The target, a Lon N-terminal domain-containing protein from Cyclonatronum: MSFIPLFPLQLVLFPGDKLPLHIFEPRYKEMVRECIEANLPFGIVSYIDKQVSRVGTFATILRLETEYDDGRMDIVTRGGDRFMTRNYSHSRSFLQGSVTSFHDEQELSTADEERLKKVLDRFEELAELASLRFENPNLANPKNAFGFGHIVGFDLAQKQNLLEIKSERERLTYVLEHIERSIPQLRGFQETRDLIKSNGHFREFPPLDFNL

The starting design, a 94-residue minibinder: MSDDDLSIKLLPEILKGGKIAVLLIAKDKEGEYAFIVRVEGDKVLVKRKGEKEEVELSEEDAKRLVILERFIPYDDEVKVSLKQYDFVMRVVSQ

Here is the predicted structure of the unmutated complex.
């Protein structure tokens, strides 16, 4: 079992994501340089509530956009396969982990396609309530549950939960239930703003519960 | 793009310790504006990229920014109405 470099971040990388990164810390300059030279991925693991998540996603460096005089780098990565970290090593300036593959439990069905359609229908309403219009229409039309992971109002813990689900049907259900909970909350937010515009007085804004 | 539209792109800025700030790039018909947004305790702080002075957002605008951040994927553009997201215009006007 070999150790891979791990990059703890307060974000979640899903399979298929593109993620631009600006690399400036000396330890991560070292890590990224080694990955580029070896043509190997590093692992992104979310850092939530002062804990490193055990399930993460390989990040493949697609390209080096910019290399600065002081060794800083702008890179573009893509999320690959998921992994589970078994053991950590602190022998380098950056975290390392021994990992195993984190796979779905198998099954595809026609119900996944119909569930995706239902999620897309409800997402359209959510996006309208949030007044969002995507410049890239492919981002407004995800082809699987991970494609919704950044665009439905999940917080960090909810994104990590989505990453850890081992069934596409269950991921789609998780996304759908979140969208349906979010719609009435956003509708209430919209109504509060309409009252401010018409009255000139502001009532106390009720908190939205996206992560409470 | 209509006069009331603002195109927003969010880019992650990785801070020491793996924290994330957001580089908010807003575009309207007049130009492009870039802001660095960071969280300090209970406060959300914004500055124009290249400037030193930060502006603390009101509680209402901080909530709006948190909502906006949760709906926009990194390195993508989303059009929003200026009237709905006027907090960006207040920062620009300073």
């Amino acid at each position: 079992m070999s150790f891979i470099p791990l990059f703890p971040l307060q974000l979640v990388l899903f399979p298929g994501d593109k993620l631009p990164l600006h690399i400036f810390e000396p330890r991560y300059k070292e890590m990224v340089r080694e990955c580029i030279e070896a043509n190997l991925p590093f692992g992104i693991v979310s850092y939530i509530d002062k804990q490193v998540s055990r399930v993460g996603t390989f990040a493949t460096i697609l390209r080096l956009e910019t290399e600065y005089d002081d060794g800083r780098m702008d890179i573009v990565t893509r999320g690959g396969d998921r992994f589970m970290t078994r053991n950590y090593s602190h022998s380098r300036s950056f975290l390392q982990g021994s990992v195993t593959s984190f796979h779905d439990e198998q099954e595809l069905s026609t119900a996944d396609e119909e569930r995706l359609k239902k999620v897309l229908d409800r997402f359209e309403e959510l996006a309208e309530l949030a007044s969002l219009r995507f410049e890239n229409p492919n981002l407004a039309n995800p082809k699987n549950a991970f494609g919704f992971g950044h665009i439905v109002g999940f917080d960090l813990a909810q994104k990590q939960n989505l990453l850890e689900i081992k069934s596409e049907r269950e991921r789609l259900t998780y996304v759908l239930e979140h969208i349906e909970r979010s719609i009435p909350q956003l509708r209430g937010f919209q109504e509060t703003r309409d009252l401010i515009k018409s009255n000139g007085h502001f009532r106390e804004f009720p908190p939205l519960d996206f992560n409470l | 793009m209509s006069d009331d539209d603002l195109s927003i792109k969010l880019l992650p800025e990785i801070l020491k310790g793996g924290k994330i700030a957001v580089l908010l790039i807003a575009k309207d018909k007049e130009g492009e504006y870039a802001f660095i947004v960071r969280v300090e305790g209970d406060k959300v702080l914004v500055k124009r990229k290249g400037e030193k002075e930060e502006v603390e957002l009101s509680e209402e605008d901080a909530k709006r920014l948190v909502i906006l951040e949760r709906f926009i994927p990194y390195d993508d553009e989303v059009k929003v109405s200026l009237k709905q997201y006027d907090f960006v215009m207040r920062v620009v006007s300073q």

The site lies around the target's 131–136 and 150–155 loops, with nearby helices, strands and the C-terminal tail. All structures and binding effects described here were computed, and none were measured. The starting design, which had no reliably modelled placement on the target, served as the first running best.

In step 1, p.Glu60Lys and p.Leu68Pro, when placed in the running best, shifted predicted binding unfavorably. Both sat in the binder's first helix, where one reversed a charge and the other introduced proline, which tends to break helices. With no dependable pose before or after, contacts could not explain the result.

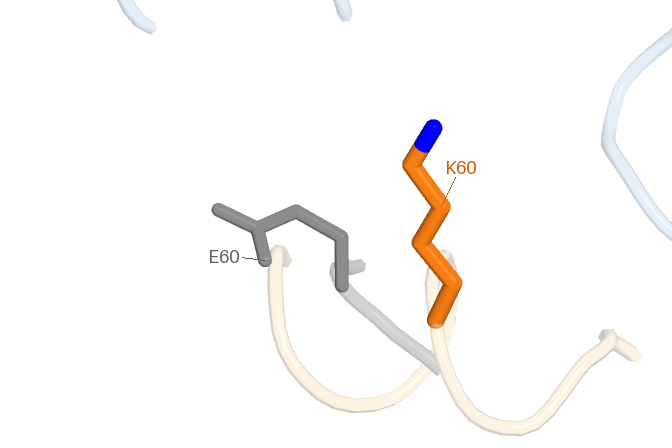
The p.Glu60Lys position, with no target residue near enough to draw; close-ups show old side chains in gray, new ones in orange and target residues in blue. In every panel, a dashed line is a polar contact in that particular model; the text follows the consensus of the predictions, so the two can differ.

Step 2 introduced p.Ile67Arg and p.Lys79Arg, and predicted binding loosened. The first put a charge in place of a hydrophobic side chain on the first helix, while the second kept a positive charge on the fifth strand. The binder's placement remained uncertain.

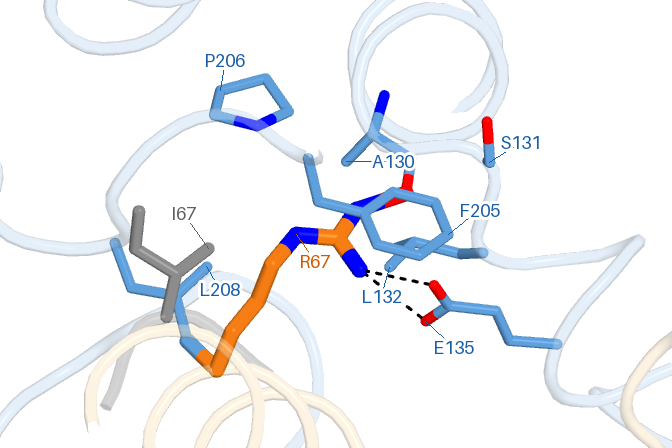
The p.Ile67Arg mutation, with target residues including Ala130, Leu132, Phe205 and Leu208.

Following p.Ser7Arg and p.Val80Gln in step 3, the target was predicted to be bound worse than by the running best. These put longer, polar side chains on the binder's first and fifth strands, and again no trustworthy interface emerged.

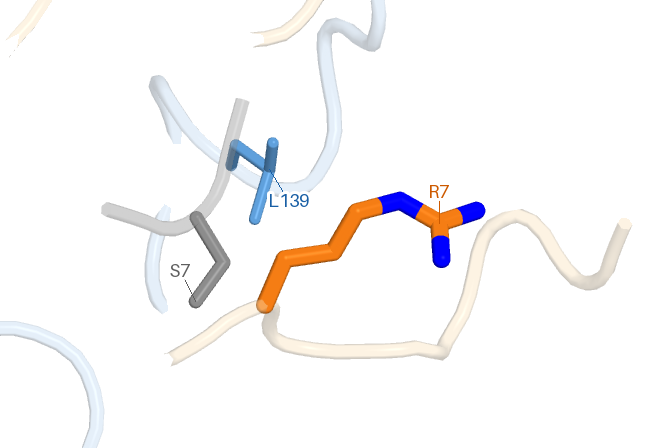
The p.Ser7Arg mutation, with target Leu139.

In step 4, p.Leu68Val appeared to compromise modelled binding. Valine is shorter than leucine and less comfortable in a helix. Either might have mattered, but there was no reliable pose to check against.

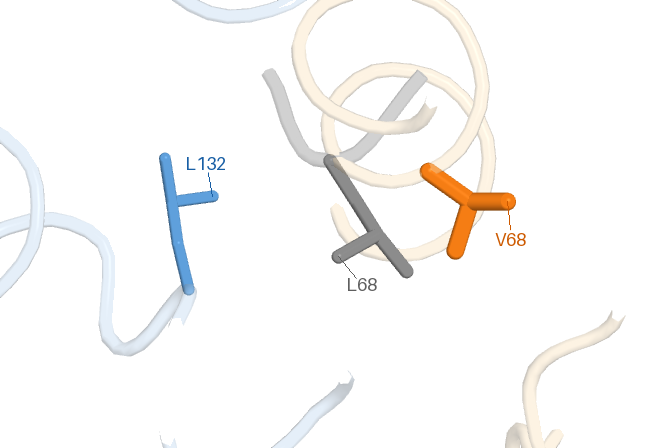
The p.Leu68Val mutation, with target Leu132.

In the p.Ile72Asn variant of step 5, predicted recognition of the target was poorer than in the running best. The loop after the binder's first helix traded a hydrophobic residue for a polar one, and the pose stayed unresolved.

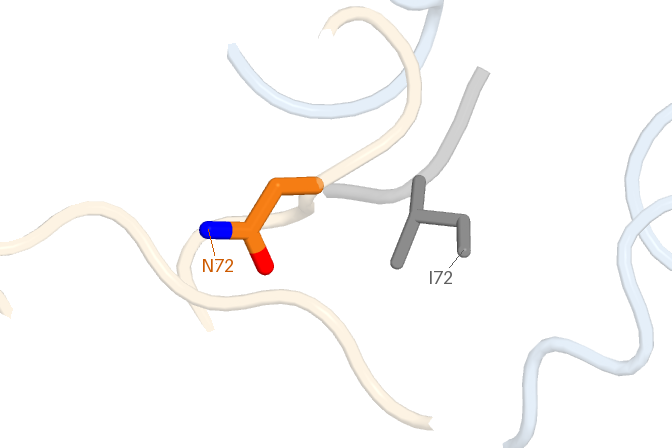
The p.Ile72Asn position, with no target residue near enough to draw.

Step 6 brought p.Glu77Thr, and with it a large improvement in predicted binding. The binder now had a credible pose, yet its Thr77, in the loop before the fifth strand, made no consistent contact with the target, so direct contacts did not explain the gain. Perhaps removing a negative charge eased repulsion from target Glu135, or threonine helped organize the adjoining strand. This variant became the running best.

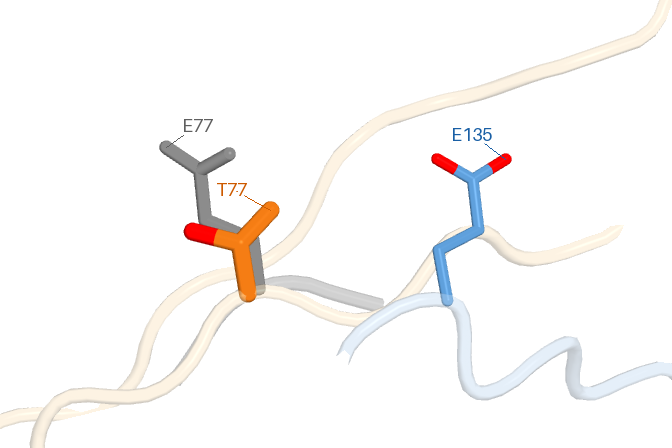
The p.Glu77Thr mutation, with target Glu135.

Placed in that design in step 7, p.Gln84Leu moved predicted binding in an unfavorable direction. Gln84, on the binder's second helix, had rested against target Ser131, whereas leucine found no lasting partner. The pose shifted, and binder Phe71 lost target Phe210. A polar side chain seemed better suited to this polar spot.

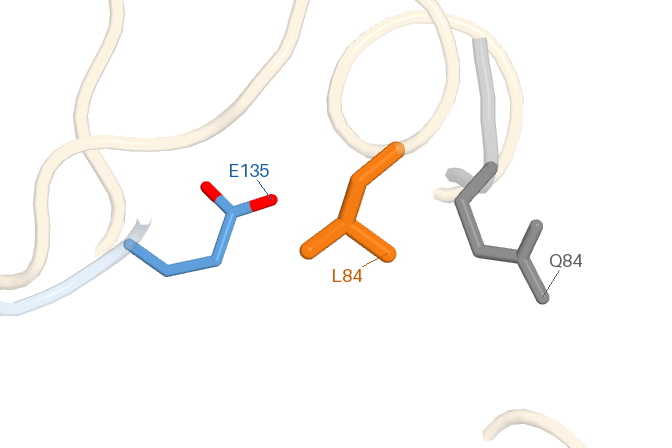
The p.Gln84Leu mutation, with target Glu135.

With p.Lys19Phe and p.Asp42Pro in step 8, predicted binding was much looser. On the binder's second strand, Lys19 had lain against target Gln10, and phenylalanine met Tyr47 instead. In a binder loop, proline gave up Asp42's faint touch on target Leu212.

Binder Pro73, Asp75 and Asp76 picked up contacts with target Phe134, Lys18 and Asn136, respectively. However, the backbone hydrogen bond from binder Ser81 to target Ser131 disappeared, as did the packing of binder Phe71 on target Phe210 and binder Asp75 on target Pro20. The losses apparently outweighed the gains, though neither mutation could be blamed alone.

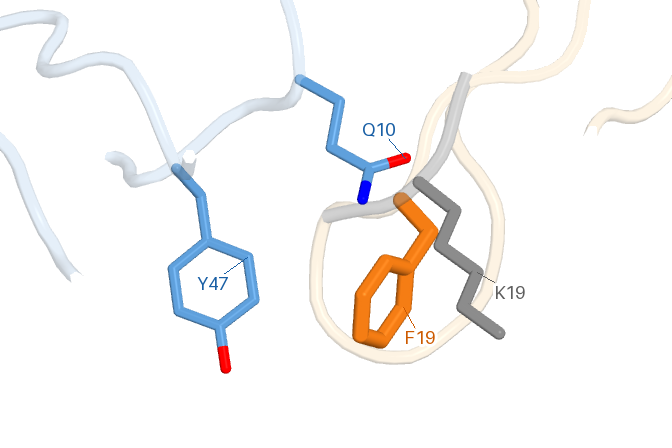
The p.Lys19Phe mutation, with target Gln10 and Tyr47.

After p.Val39Phe and p.Phe71Gln in step 9, the target was expected to be bound far worse than by the running best. Val39, on the binder's third strand, had no regular target contact. Phe71, on its first helix, had filled a largely hydrophobic pocket formed by target Leu126, Ala130, Leu132, Val152, Gly153 and Phe210. The variant had no reliable pose. Polar glutamine was a plausible cause, although the bulkier residue at 39 could also have disturbed the fold.

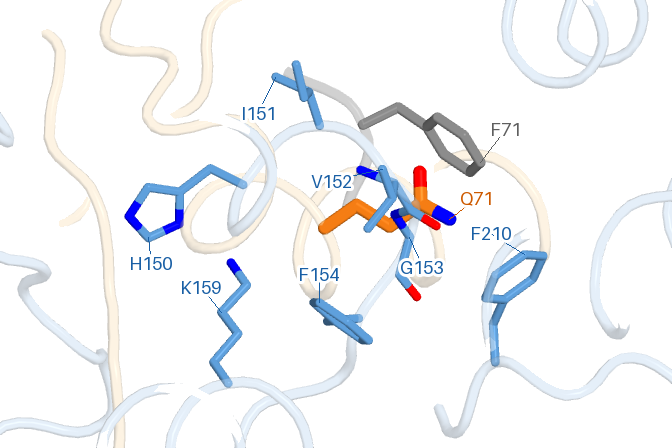
The p.Phe71Gln mutation, with target residues including Ile151, Val152, Gly153 and Phe210.

In step 10, p.Glu60Ala and p.Phe71Trp appeared to compromise predicted binding severely. Alanine removed the side chain with which binder Glu60 had formed a salt bridge to target Arg193, and tryptophan may have been too large for the pocket. The pose again became uncertain, and the two effects could not be separated.

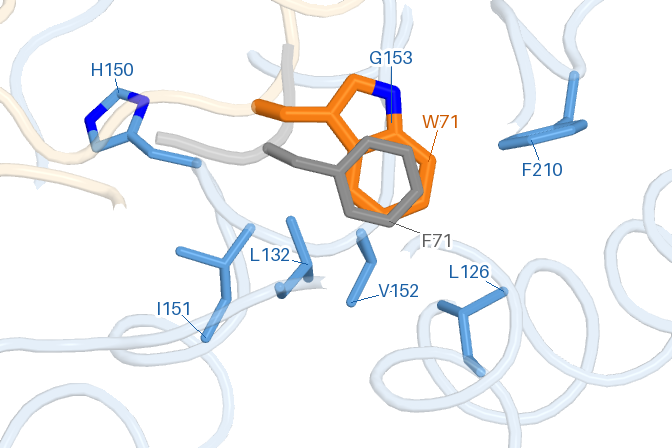
The p.Phe71Trp mutation, with target residues including Leu126, Leu132, Val152 and Phe210.

In step 11's variant, carrying p.Ile67Met and p.Leu82Glu, computed recognition of the target was improved over the running best. Binder Ile67 had touched target Phe210, and the longer, more flexible methionine kept that contact while also reaching Leu208. Position 82, on the binder's second helix, had no persistent target contact either way. Binder Asp76 also gained packing against target Asn136. Better coverage of the target's hydrophobic tail was an attractive explanation, but methionine was never tested alone. Both mutations joined Thr77 in the running best.

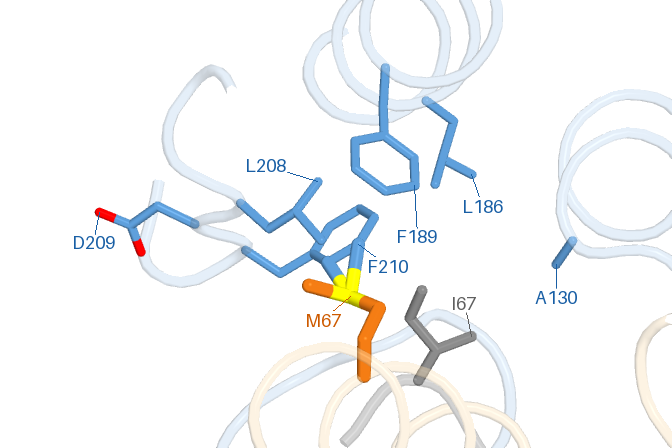
The p.Ile67Met mutation, with target residues including Phe189, Leu208 and Phe210.

Introducing p.Lys16Arg and p.Ile72Tyr in step 12 gave a decline in predicted binding. Lys16, on the binder's first strand, had only grazed target Phe24 and Glu25, while arginine packed against both and formed a salt bridge with Glu25. Binder Ile72 had brushed target His150, but tyrosine lay on Leu132, and binder Pro73 gained target Phe134.

Meanwhile, binder Met67 and Phe71 both lost target Phe210, and binder Leu68 lost target Leu132. The new contacts seemed poor compensation for the helix's hydrophobic packing.

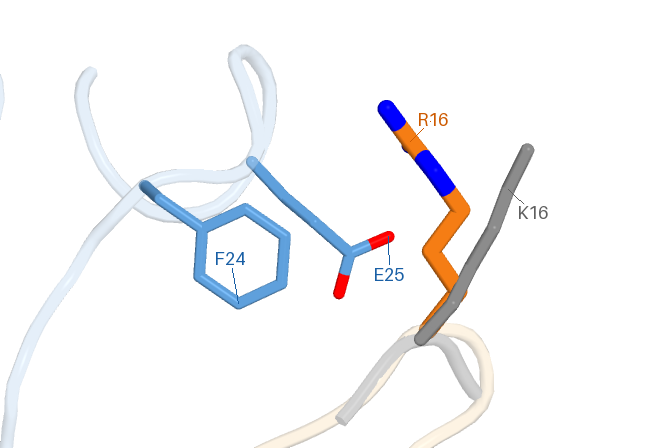
The p.Lys16Arg mutation, with target Phe24 and Glu25.

When placed in the running best in step 13, p.Phe71Tyr left predicted binding about where it was. Tyrosine kept target Leu126, Leu132, Val152 and Gly153, but not Ala130 or Phe210. The pocket apparently tolerated an added hydroxyl on a ring of the same size. With no clear gain, phenylalanine stayed.

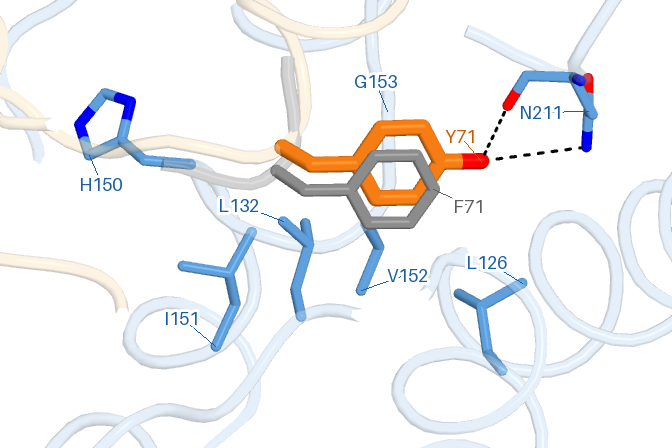
The p.Phe71Tyr mutation, with target residues including Leu126, Leu132, Val152 and Gly153.

Step 14 introduced p.Arg64Asp and p.Phe71Val, and modelled binding loosened sharply. Arg64, on the binder's first helix, had sat near the like charge of target Arg193, but aspartate packed on Phe189 rather than forming a salt bridge. Valine reached only target Leu132 and Ile151, suggesting that it was too small for the pocket. The pose shifted, bringing binder Thr77 against target Glu135 while binder Met67 and Leu68 lost their hold on target Phe210 and Leu132. Any benefit of the charge reversal could not be judged separately.

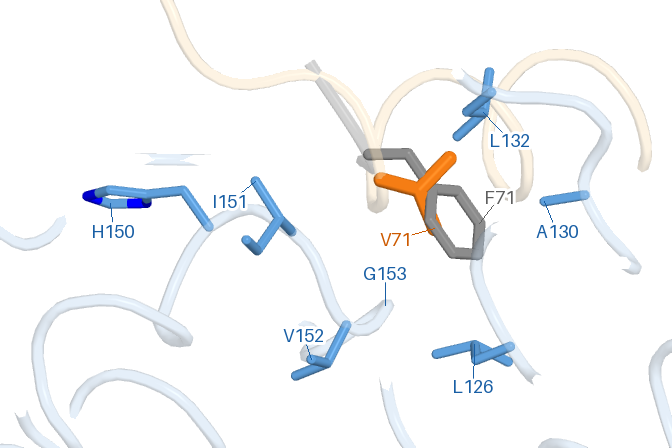
The p.Phe71Val mutation, with target residues including Leu126, Leu132 and Ile151.

Following p.Ile72Tyr and p.Val78Phe in step 15, the target was predicted to be bound much worse than by the running best. Binder Tyr72 left the neighborhood of target His150 for Leu132 and Phe134. Val78, on the binder's fifth strand, had touched both of those residues, while phenylalanine kept only Phe134.

Binder Gln84 gained a hydrogen bond to the backbone of target Ser131, but binder Asp4 lost its salt bridge to target Arg133. As in step 12, Met67 and Leu68 lost target Phe210 and Leu132. The two new rings may have crowded the same patch.

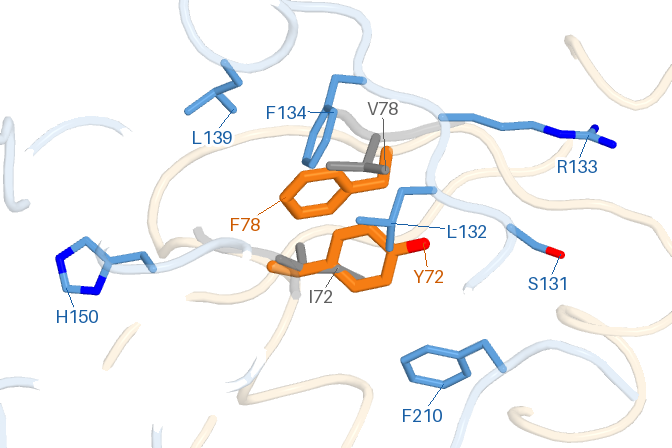
The p.Ile72Tyr and p.Val78Phe mutations, with target residues including Leu132, Arg133, Phe134 and His150.

In step 16, p.Leu68Asn appeared to do heavy damage to predicted binding. Binder Leu68 had packed against target Leu132, whereas asparagine held no stable contact and the pose moved. Together with the earlier valine result, this suggested a need for a hydrophobic side chain with leucine's reach and taste for helices.

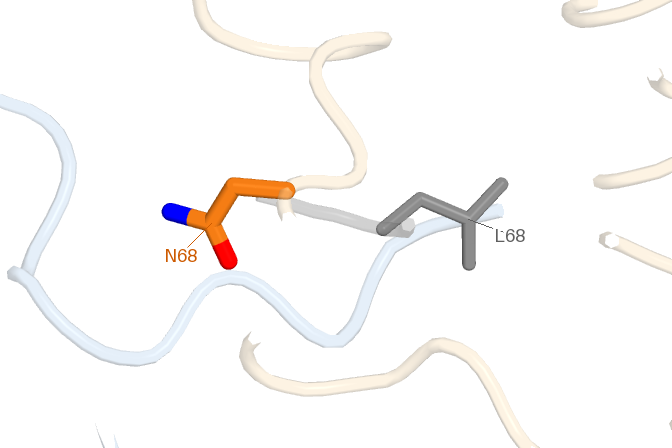
The p.Leu68Asn position, with no target residue near enough to draw.

In the p.Val78Glu variant of step 17, predicted recognition was far poorer than in the running best. A charge replaced the valine that had nestled against target Leu132 and Phe134, and no dependable pose remained. Burying a carboxylate against those oily side chains would probably be costly.

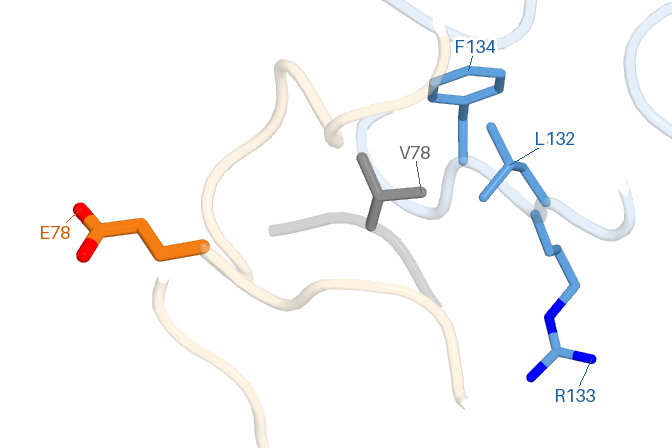
The p.Val78Glu mutation, with target Leu132, Arg133 and Phe134.

The best design overall came from step 11. It carried p.Ile67Met, p.Glu77Thr and p.Leu82Glu, with a confidently modelled interface and far better predicted binding than the start.

Its sequence: MSDDDLSIKLLPEILKGGKIAVLLIAKDKEGEYAFIVRVEGDKVLVKRKGEKEEVELSEEDAKRLVMLERFIPYDDTVKVSEKQYDFVMRVVSQ

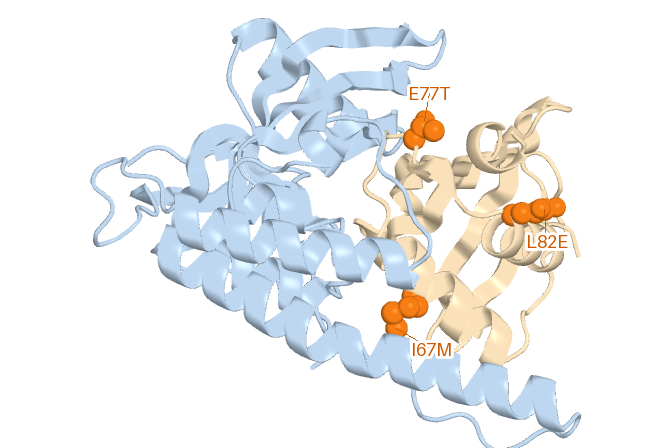
The whole final complex, with the target in pale blue, the binder in pale orange and side chains changed from the start as orange spheres.

For this target, the predictions favored well-fitted hydrophobic packing around its Leu132 and Phe210. On the binder, that meant phenylalanine or tyrosine at 71, leucine at 68 and compact valine at 78. Met67 extended the packing to target Leu208, though it arrived together with Glu82. Threonine was strongly favored over glutamate at 77, and glutamine over leucine at 84.

Other modelled contacts surrounded this center, mostly without being tested individually. Binder Gly18, Arg70 and Lys79 made backbone hydrogen bonds to target Gln10, Gly153 and Arg133, respectively. Binder Asp4 paired with target Arg133, binder Asp76 hydrogen-bonded to target Asn136, and binder Ile14 covered target Phe7, Leu9, Leu21 and Phe24.

The predictions argued against shorter or polar residues at binder position 68 and a negative charge at 78. Less directly, since these came in pairs of mutations, they discouraged glutamine, valine or tryptophan at 71 and bulky rings at 72 or 78. Above all, they favored keeping the first helix packed against the target over adding contacts at the edges.